The surface this nanobody covers is mostly helical: a hydrophobic stretch with an aspartate beside it, flanked by an arginine from an earlier helix and by the C-terminal tail. It belongs to an AraC family transcriptional regulator from Alkalimarinus, and the sequence may represent only one domain.

Target: MALDLTFVATKIQLVWREKPETVCCSLSQMAAELKMSRRTLQRKLKEENTCYLSLQDSARLDLTICFLAAGKSVEEISDALGFADRRCFTRAFKRWTGNSPRAYIKQL

Starting nanobody: QVQLQESGGGLVQAGGSLRLSCAASGNTSSIFYRGWYRQAPGKEREFVAGIQRDYTFYADSVKGRFTISRDNAKNTVYLQMNSLKPEDTAVYYCAAITSDSFPAYWGQGTQVTVSS

Numbering runs sequentially along each chain, without an antibody scheme. Every structure and change in binding described here is computed, and none is measured.

In the starting model, the binder's CDR2 lies across target R17, D62 and the stretch from L63 to A70. CDR1 meets target I65, A69 and Y104, CDR3 reaches the tail, and framework residues touch target A69, A70 and L108. Each design mutates the current lead, initially this nanobody, and is compared with it.

## Design 1

Under D54->W, Y55->L and F102->W, predicted binding to the target is far worse. In the lead, binder D54 forms a salt bridge with target R17, binder Y55 lies against target R17, D62 and L63, and binder F102 touches target Q107. The variant cannot be placed reliably, so lost charge, added bulk and altered shape cannot be told apart.

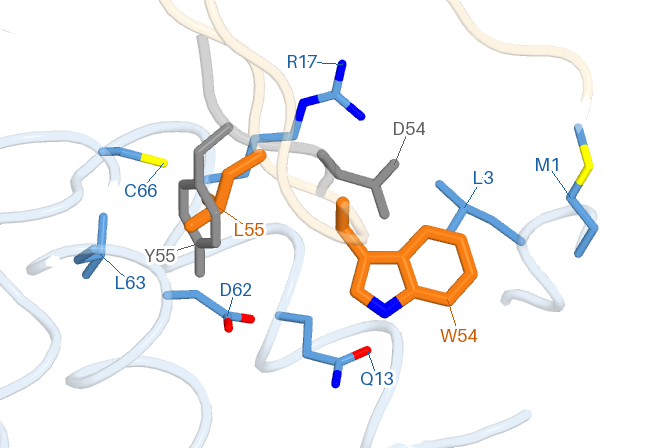
Y55->L and D54->W near target R17, D62 and L63, with old side chains gray, new ones orange and target residues blue. Here and below, any dashes link polar atoms that lie close in one sampled model; some don't hold up in repeat predictions, and the text doesn't count them.

## Design 2

Under D54->S and I97->V, the interface is expected to become weaker. Serine cannot keep the salt bridge to target R17, and valine shortens a CDR3 side chain that rests on target Y104 and L108. No dependable pose emerges, and either mutation could contribute.

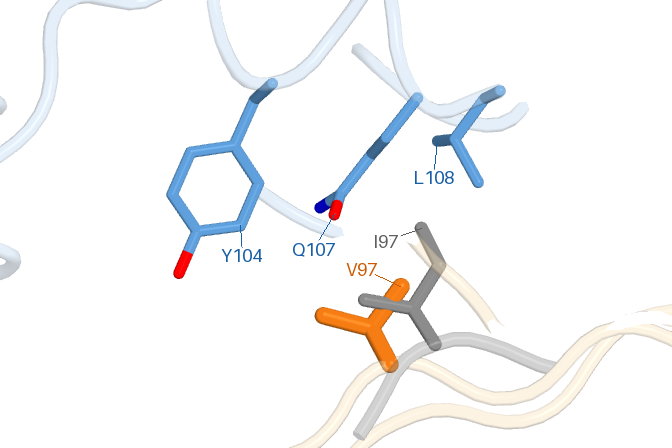
I97->V beside target Y104, Q107 and L108.

## Design 3

The predicted outcome of I97->V alone is a less stable complex. Valine keeps isoleucine's branching but has one carbon fewer. The new contacts are uncertain, but a reasonable inference is that the binder needs that reach to meet target Y104 and L108. This mutation could account for the loss in design 2.

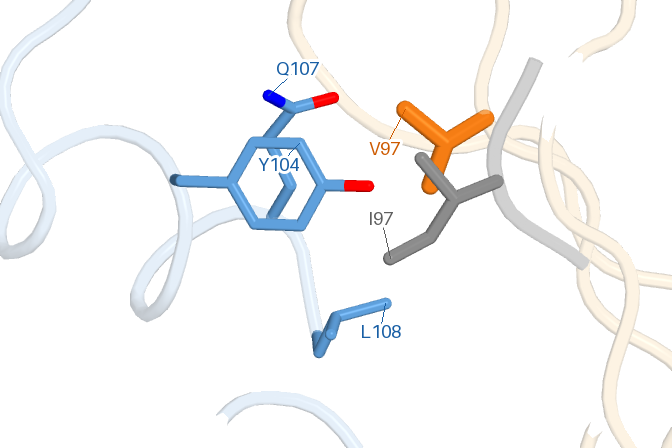
I97->V on its own, with target Y104, Q107 and L108.

## Design 4

Calculations indicate that Y55->M strongly disfavors complex formation. A flexible thioether replaces the ring that lies against target R17, D62 and L63, and the binder has no settled position. With these CDR2 neighbors, methionine apparently cannot stand in for tyrosine. The starting nanobody remains the current lead.

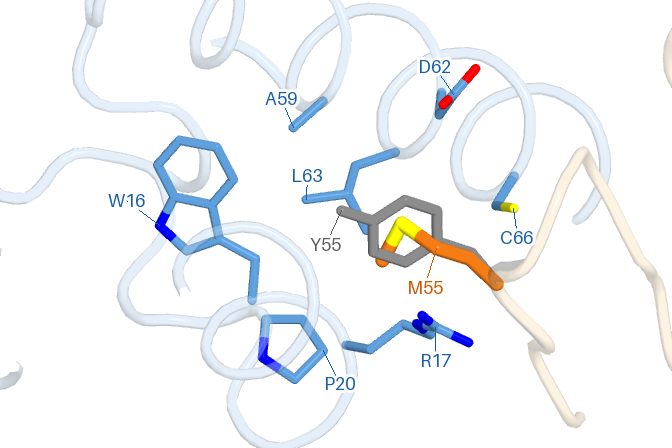
Y55->M laid onto the earlier design's pose, among target W16, R17, D62 and L63.

## Design 5

In the Q52->R, D54->F variant, modelled recognition of the target is better. Binder Q52 hydrogen-bonds to target D62; R52 forms a salt bridge there instead, keeping contact with target C66 but leaving I65. Binder F54 gives up the salt bridge to target R17, but lies against target Q13 and makes a backbone hydrogen bond with R17.

The original ion pair is therefore dispensable in this setting, perhaps because exposed charges gain little by trading water for each other. Neither mutation can be credited alone, and both pass into the current lead.

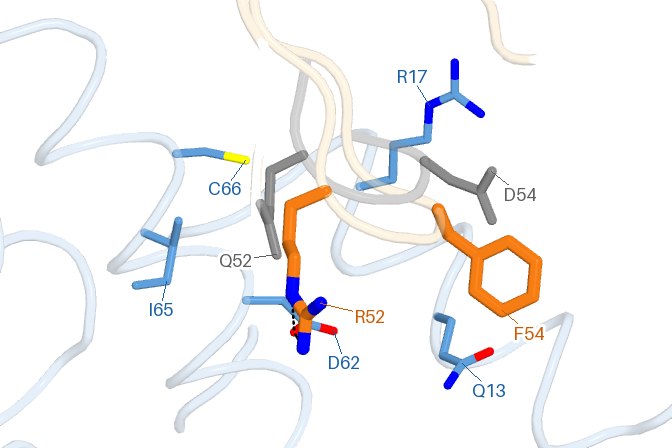
Q52->R and D54->F with target Q13, R17, D62, I65 and C66.

## Design 6

Under Y33->F, R52->E and I97->A, computed binding is worse. Binder F33 keeps the tyrosine's contacts with target I65 and A69, but E52 puts a negative charge beside target D62, and A97 loses its hold on the tail. Binder R53, A104 and W106 also lose packing against target D62, Q107 and L108, respectively. Repulsion and the shortened side chain are both plausible causes.

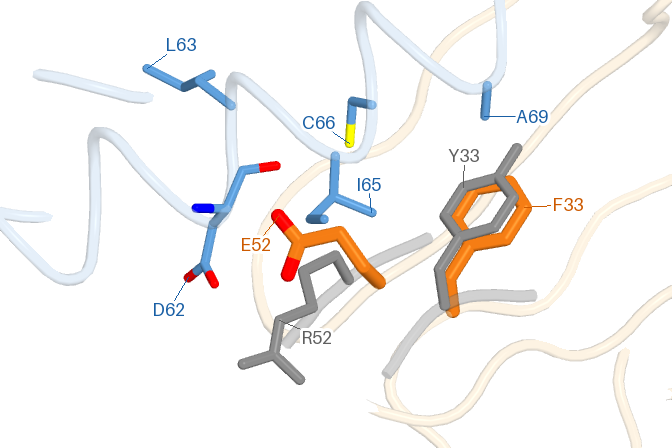
R52->E and Y33->F near target D62, I65, C66 and A69.

## Design 7

Under R53->E, Y55->S and S99->N, the interface is predicted to become much weaker. Glutamate reverses a binder charge that pairs with target D62, and serine removes a ring now touching target W16, R17, D62 and L63. Binder S99 has no lasting contact to lose. The CDR2 mutations are the likelier causes, though no trustworthy pose confirms this.

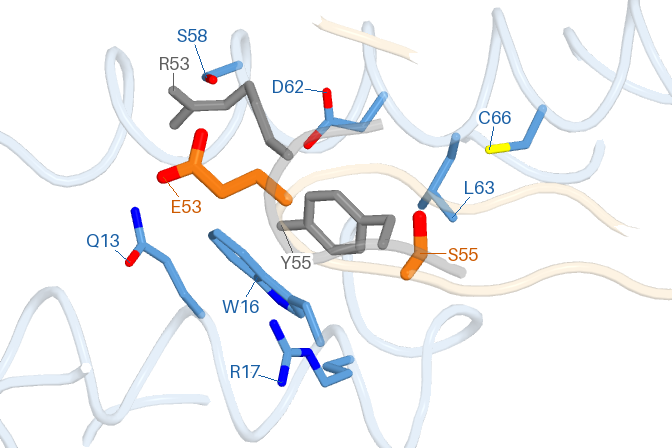
Y55->S and R53->E near target W16, R17, D62 and L63.

## Design 8

Together, F32->I, R53->L and D100->G leave the computed stability of the complex about unchanged. Binder L53 only grazes target D62, losing the salt bridge. Meanwhile, binder I32 sits more firmly against target Y104 than F32 does, and binder R52 gains contact with target I65. Binder position 100 stays out of steady contact.

Better packing may offset the lost ion pair, or binder R52 may be partner enough for the aspartate. These mutations are not carried forward.

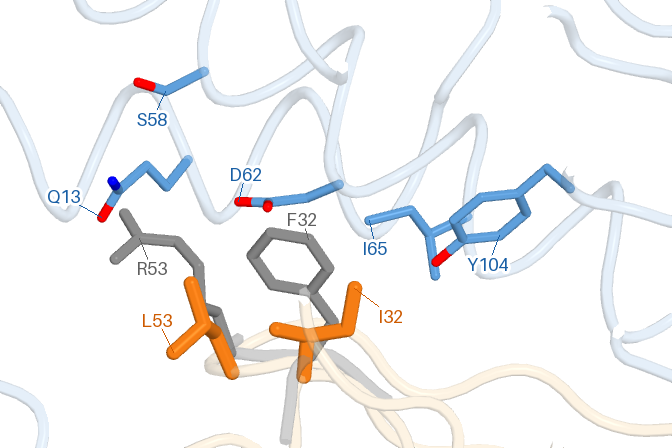
R53->L and F32->I with target D62, I65 and Y104.

## Design 9

The calculations indicate that R52->M with Y55->W strongly disfavors the complex. Methionine at binder position 52 cannot form a salt bridge with target D62, while tryptophan may be too bulky for the space by target W16 and L63. Both explanations are tentative, since the model finds no clear binding arrangement.

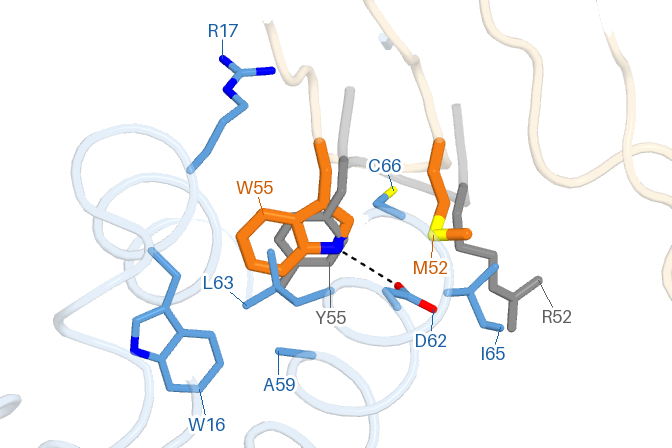
Y55->W and R52->M near target W16, R17, D62 and L63.

## Design 10

In the Y33->L, R52->M, T98->I variant, predicted recognition is much poorer. The binder loses an aromatic ring over target I65 and A69 and, again, a polar partner for target D62. Binder T98 only brushes target Y104 beforehand. The new pose is unresolved; sharing R52->M with design 9 makes that mutation a suspect without isolating it.

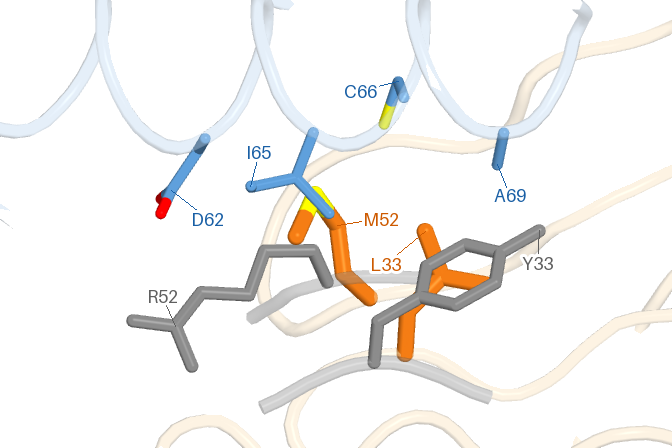
R52->M and Y33->L near target D62, I65, C66 and A69.

## Design 11

Under Y55->M, now made alongside R52 and F54, predicted binding is better. Binder M55 keeps the tyrosine's contacts with target W16, D62 and L63, leaves R17, and reaches Q13 and A59. Binder T56 picks up target R17 and binder Y33 gains target C66, while binder A104 leaves target Q107.

The same mutation fares badly in design 4, so its effect depends on binder positions 52 and 54. The altered neighbors may seat the loop so that a flexible chain can follow the groove between the helices. This design becomes the current lead.

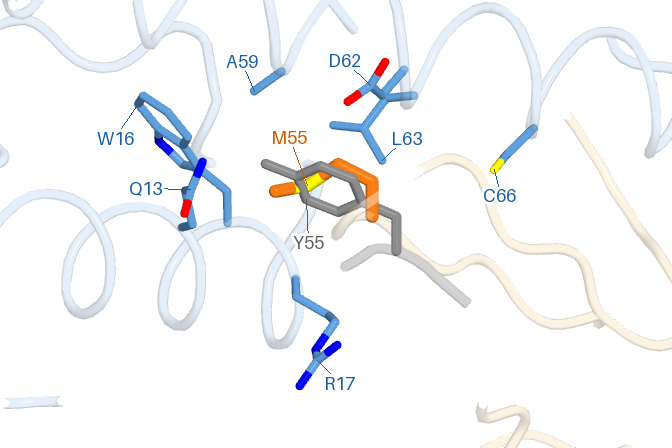
Y55->M among target Q13, W16, R17, A59, D62 and L63.

## Design 12

Under R53->K, F54->Y and D100->S, the modelled interface becomes much weaker. Binder K53 keeps the salt bridge to target D62 but lacks the hydrogen bond that R53 now makes to target S58. Binder Y54 still touches target Q13 and R17, but loses F54's contacts with target L3 and L14 and its backbone hydrogen bond. Binder position 100 remains uninvolved.

The pose shifts: binder F32, Y33 and F47 lose target Y104, I65 and A69, respectively, and new contacts elsewhere, such as binder F57 with target L63, do not compensate. Even conservative mutations can apparently reseat a binder.

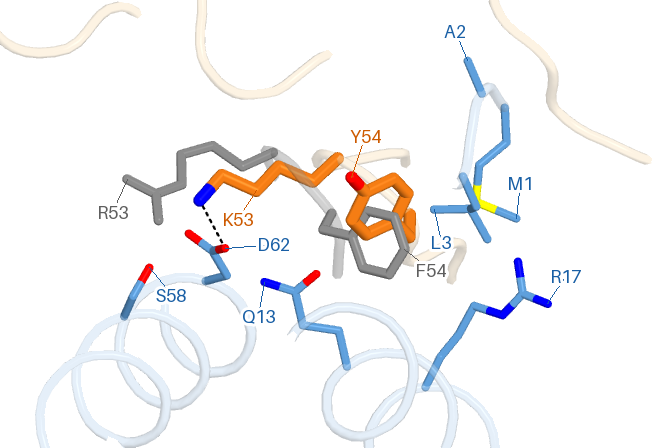
F54->Y and R53->K with target L3, Q13, R17, S58 and D62.

## Design 13

The predicted outcome of G50->D, R53->K and F57->L is a greatly destabilized complex. Aspartate adds bulk and charge where binder G50 just reaches target C66. Lysine replaces the binder's link to target S58, and leucine trims a ring lying on target F67, A70 and K72. Burying the new charge could be costly, but without a credible pose the cause stays open.

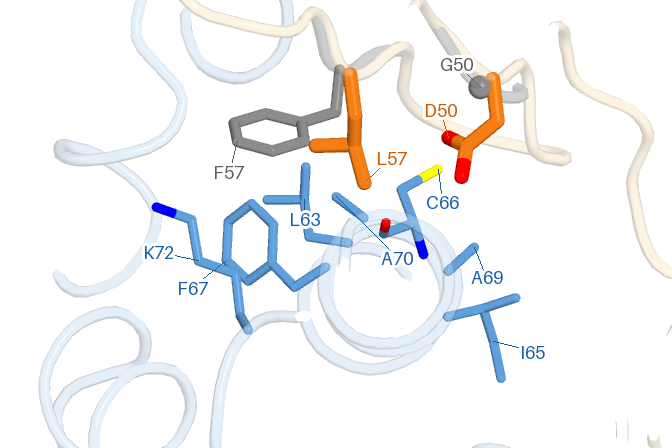
F57->L and G50->D laid onto the earlier design's pose, near target C66, F67, A70 and K72.

## Design 14

Calculations indicate that F54->N with S99->H strongly disfavors complex formation. Binder S99 has no regular target partner, whereas F54 touches target L3, Q13, L14 and R17. A small amide would probably cover that surface poorly, although the variant's placement is too uncertain to show it.

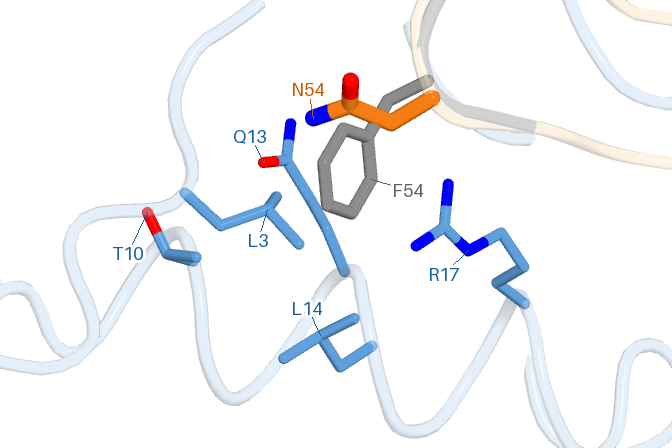
F54->N laid onto the earlier design's pose, near target L3, Q13, L14 and R17.

## Design 15

In the F32->M, Y33->D, R53->H variant, computed recognition is far poorer. The binder loses both CDR1 rings, which together cover target I65, C66, A69 and Y104, and histidine is a shorter, mostly neutral partner for target D62. No convincing pose results. Aspartate facing a nonpolar patch is a likely liability, though it is not tested alone.

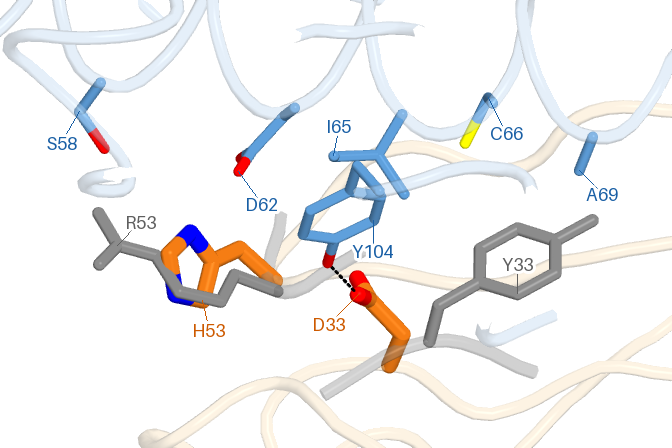
Y33->D and R53->H near target S58, D62, I65, C66 and A69.

## Design 16

Under R53->N, F54->Q and A104->S, predicted binding is far worse. Binder N53 hydrogen-bonds to target D62 but loses the salt bridge and the bond to target S58. Binder Q54 retains only target Q13, and binder T56 leaves target R17. Binder S104 trades packing against target L108 for a hydrogen bond to the backbone of target Q107, while binder F102 gains target Y104. The additions seem insufficient to repay what CDR2 loses.

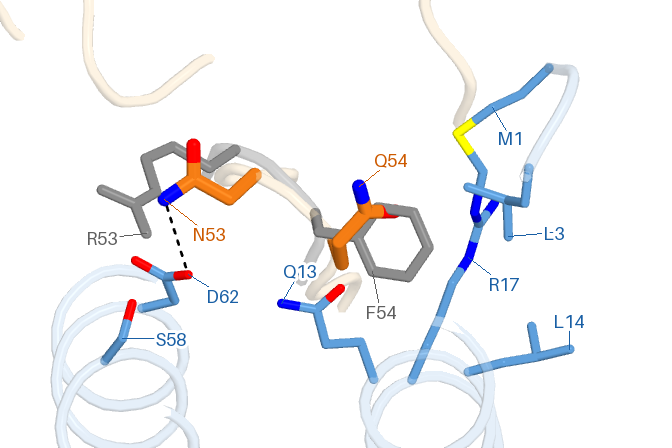
F54->Q and R53->N with target L3, Q13, L14, R17, S58 and D62.

## Design 17

Under R52->F, R53->H and F57->L, the interface is expected to become much weaker. Both binder arginines that pair with target D62 disappear, along with the ring over target F67 and A70. The model cannot position the variant with confidence, but covering a carboxylate without good polar partners would plausibly be expensive.

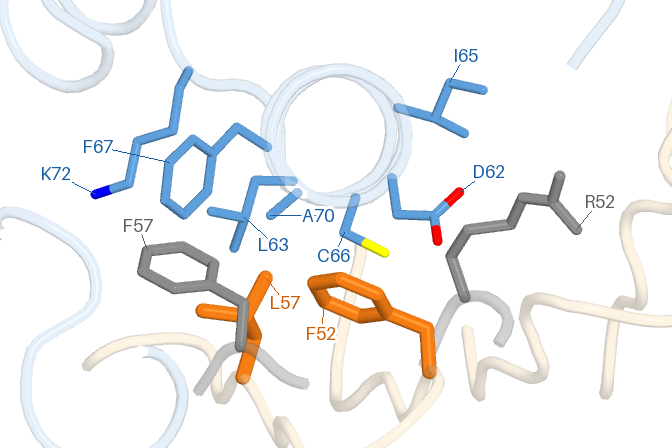
F57->L and R52->F near target D62, C66, F67 and A70.

## Design 18

The predicted outcome of R52->Q, F57->L and F102->T is a more stable complex. Restored binder Q52 exchanges the salt bridge for a hydrogen bond to target D62 and regains target I65. Binder L57 keeps target F67, trading A70 and K72 for C66. Binder position 102 stays marginal, skimming target K106 instead of Q107. In the framework, Y37 gains target L108 and F47 loses target A69.

No single mutation can take the credit, but leucine is evidently acceptable at binder position 57, which points toward its companions in designs 13 and 17. All three mutations are kept.

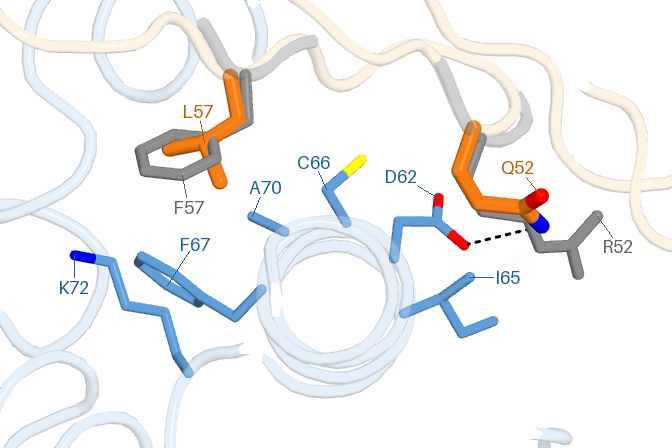
F57->L and R52->Q with target D62, I65, C66, F67 and A70.

## What this target wants

Design 18 is the best overall, with a confidently modelled interface and far better predicted binding than the start. Its net mutations are D54->F, Y55->M, F57->L and F102->T.

Final nanobody: QVQLQESGGGLVQAGGSLRLSCAASGNTSSIFYRGWYRQAPGKEREFVAGIQRFMTLYADSVKGRFTISRDNAKNTVYLQMNSLKPEDTAVYYCAAITSDSTPAYWGQGTQVTVSS

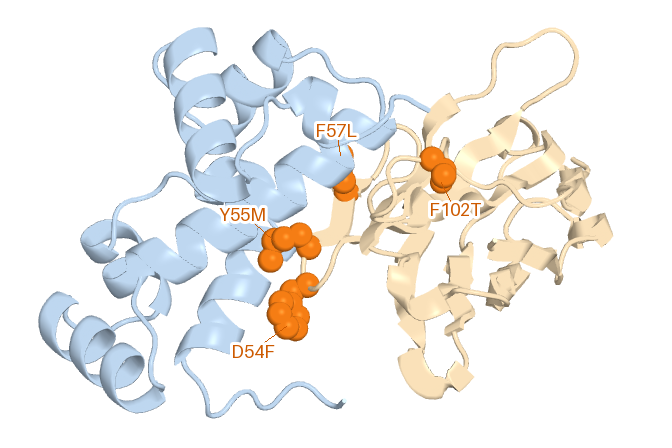
The whole final complex, with the target pale blue, the binder pale orange and side chains that differ from the start as orange spheres.

The predictions favor a CDR2 that gives target D62 polar partners and surrounds them with hydrophobic side chains. Binder position 52 suits glutamine or arginine. Arginine at 53 reaches both target D62 and S58, although leucine is tolerated in one combination. Phenylalanine at binder position 54 lies on target Q13, and with it in place, methionine at 55 fits against target W16, A59 and L63. Leucine at binder position 57 suffices to cover target C66 and F67.

Elsewhere, the predictions favor keeping nonpolar cover: binder F32 and Y33 over the patch around target I65, framework Y37 and F47 by target A69 and A70, and a full-length isoleucine at 97 against target I105 and L108, with binder A104 and W106 also touching L108. Binder positions 99, 100 and 102 make little direct contact.

Shortening binder I97 is disfavored, as is introducing M55 into the otherwise unchanged starting loop. On evidence from combined mutations only, the predictions also argue against acidic residues facing target D62 or the hydrophobic stretch, purely nonpolar residues at binder position 52, and small polar replacements for F54.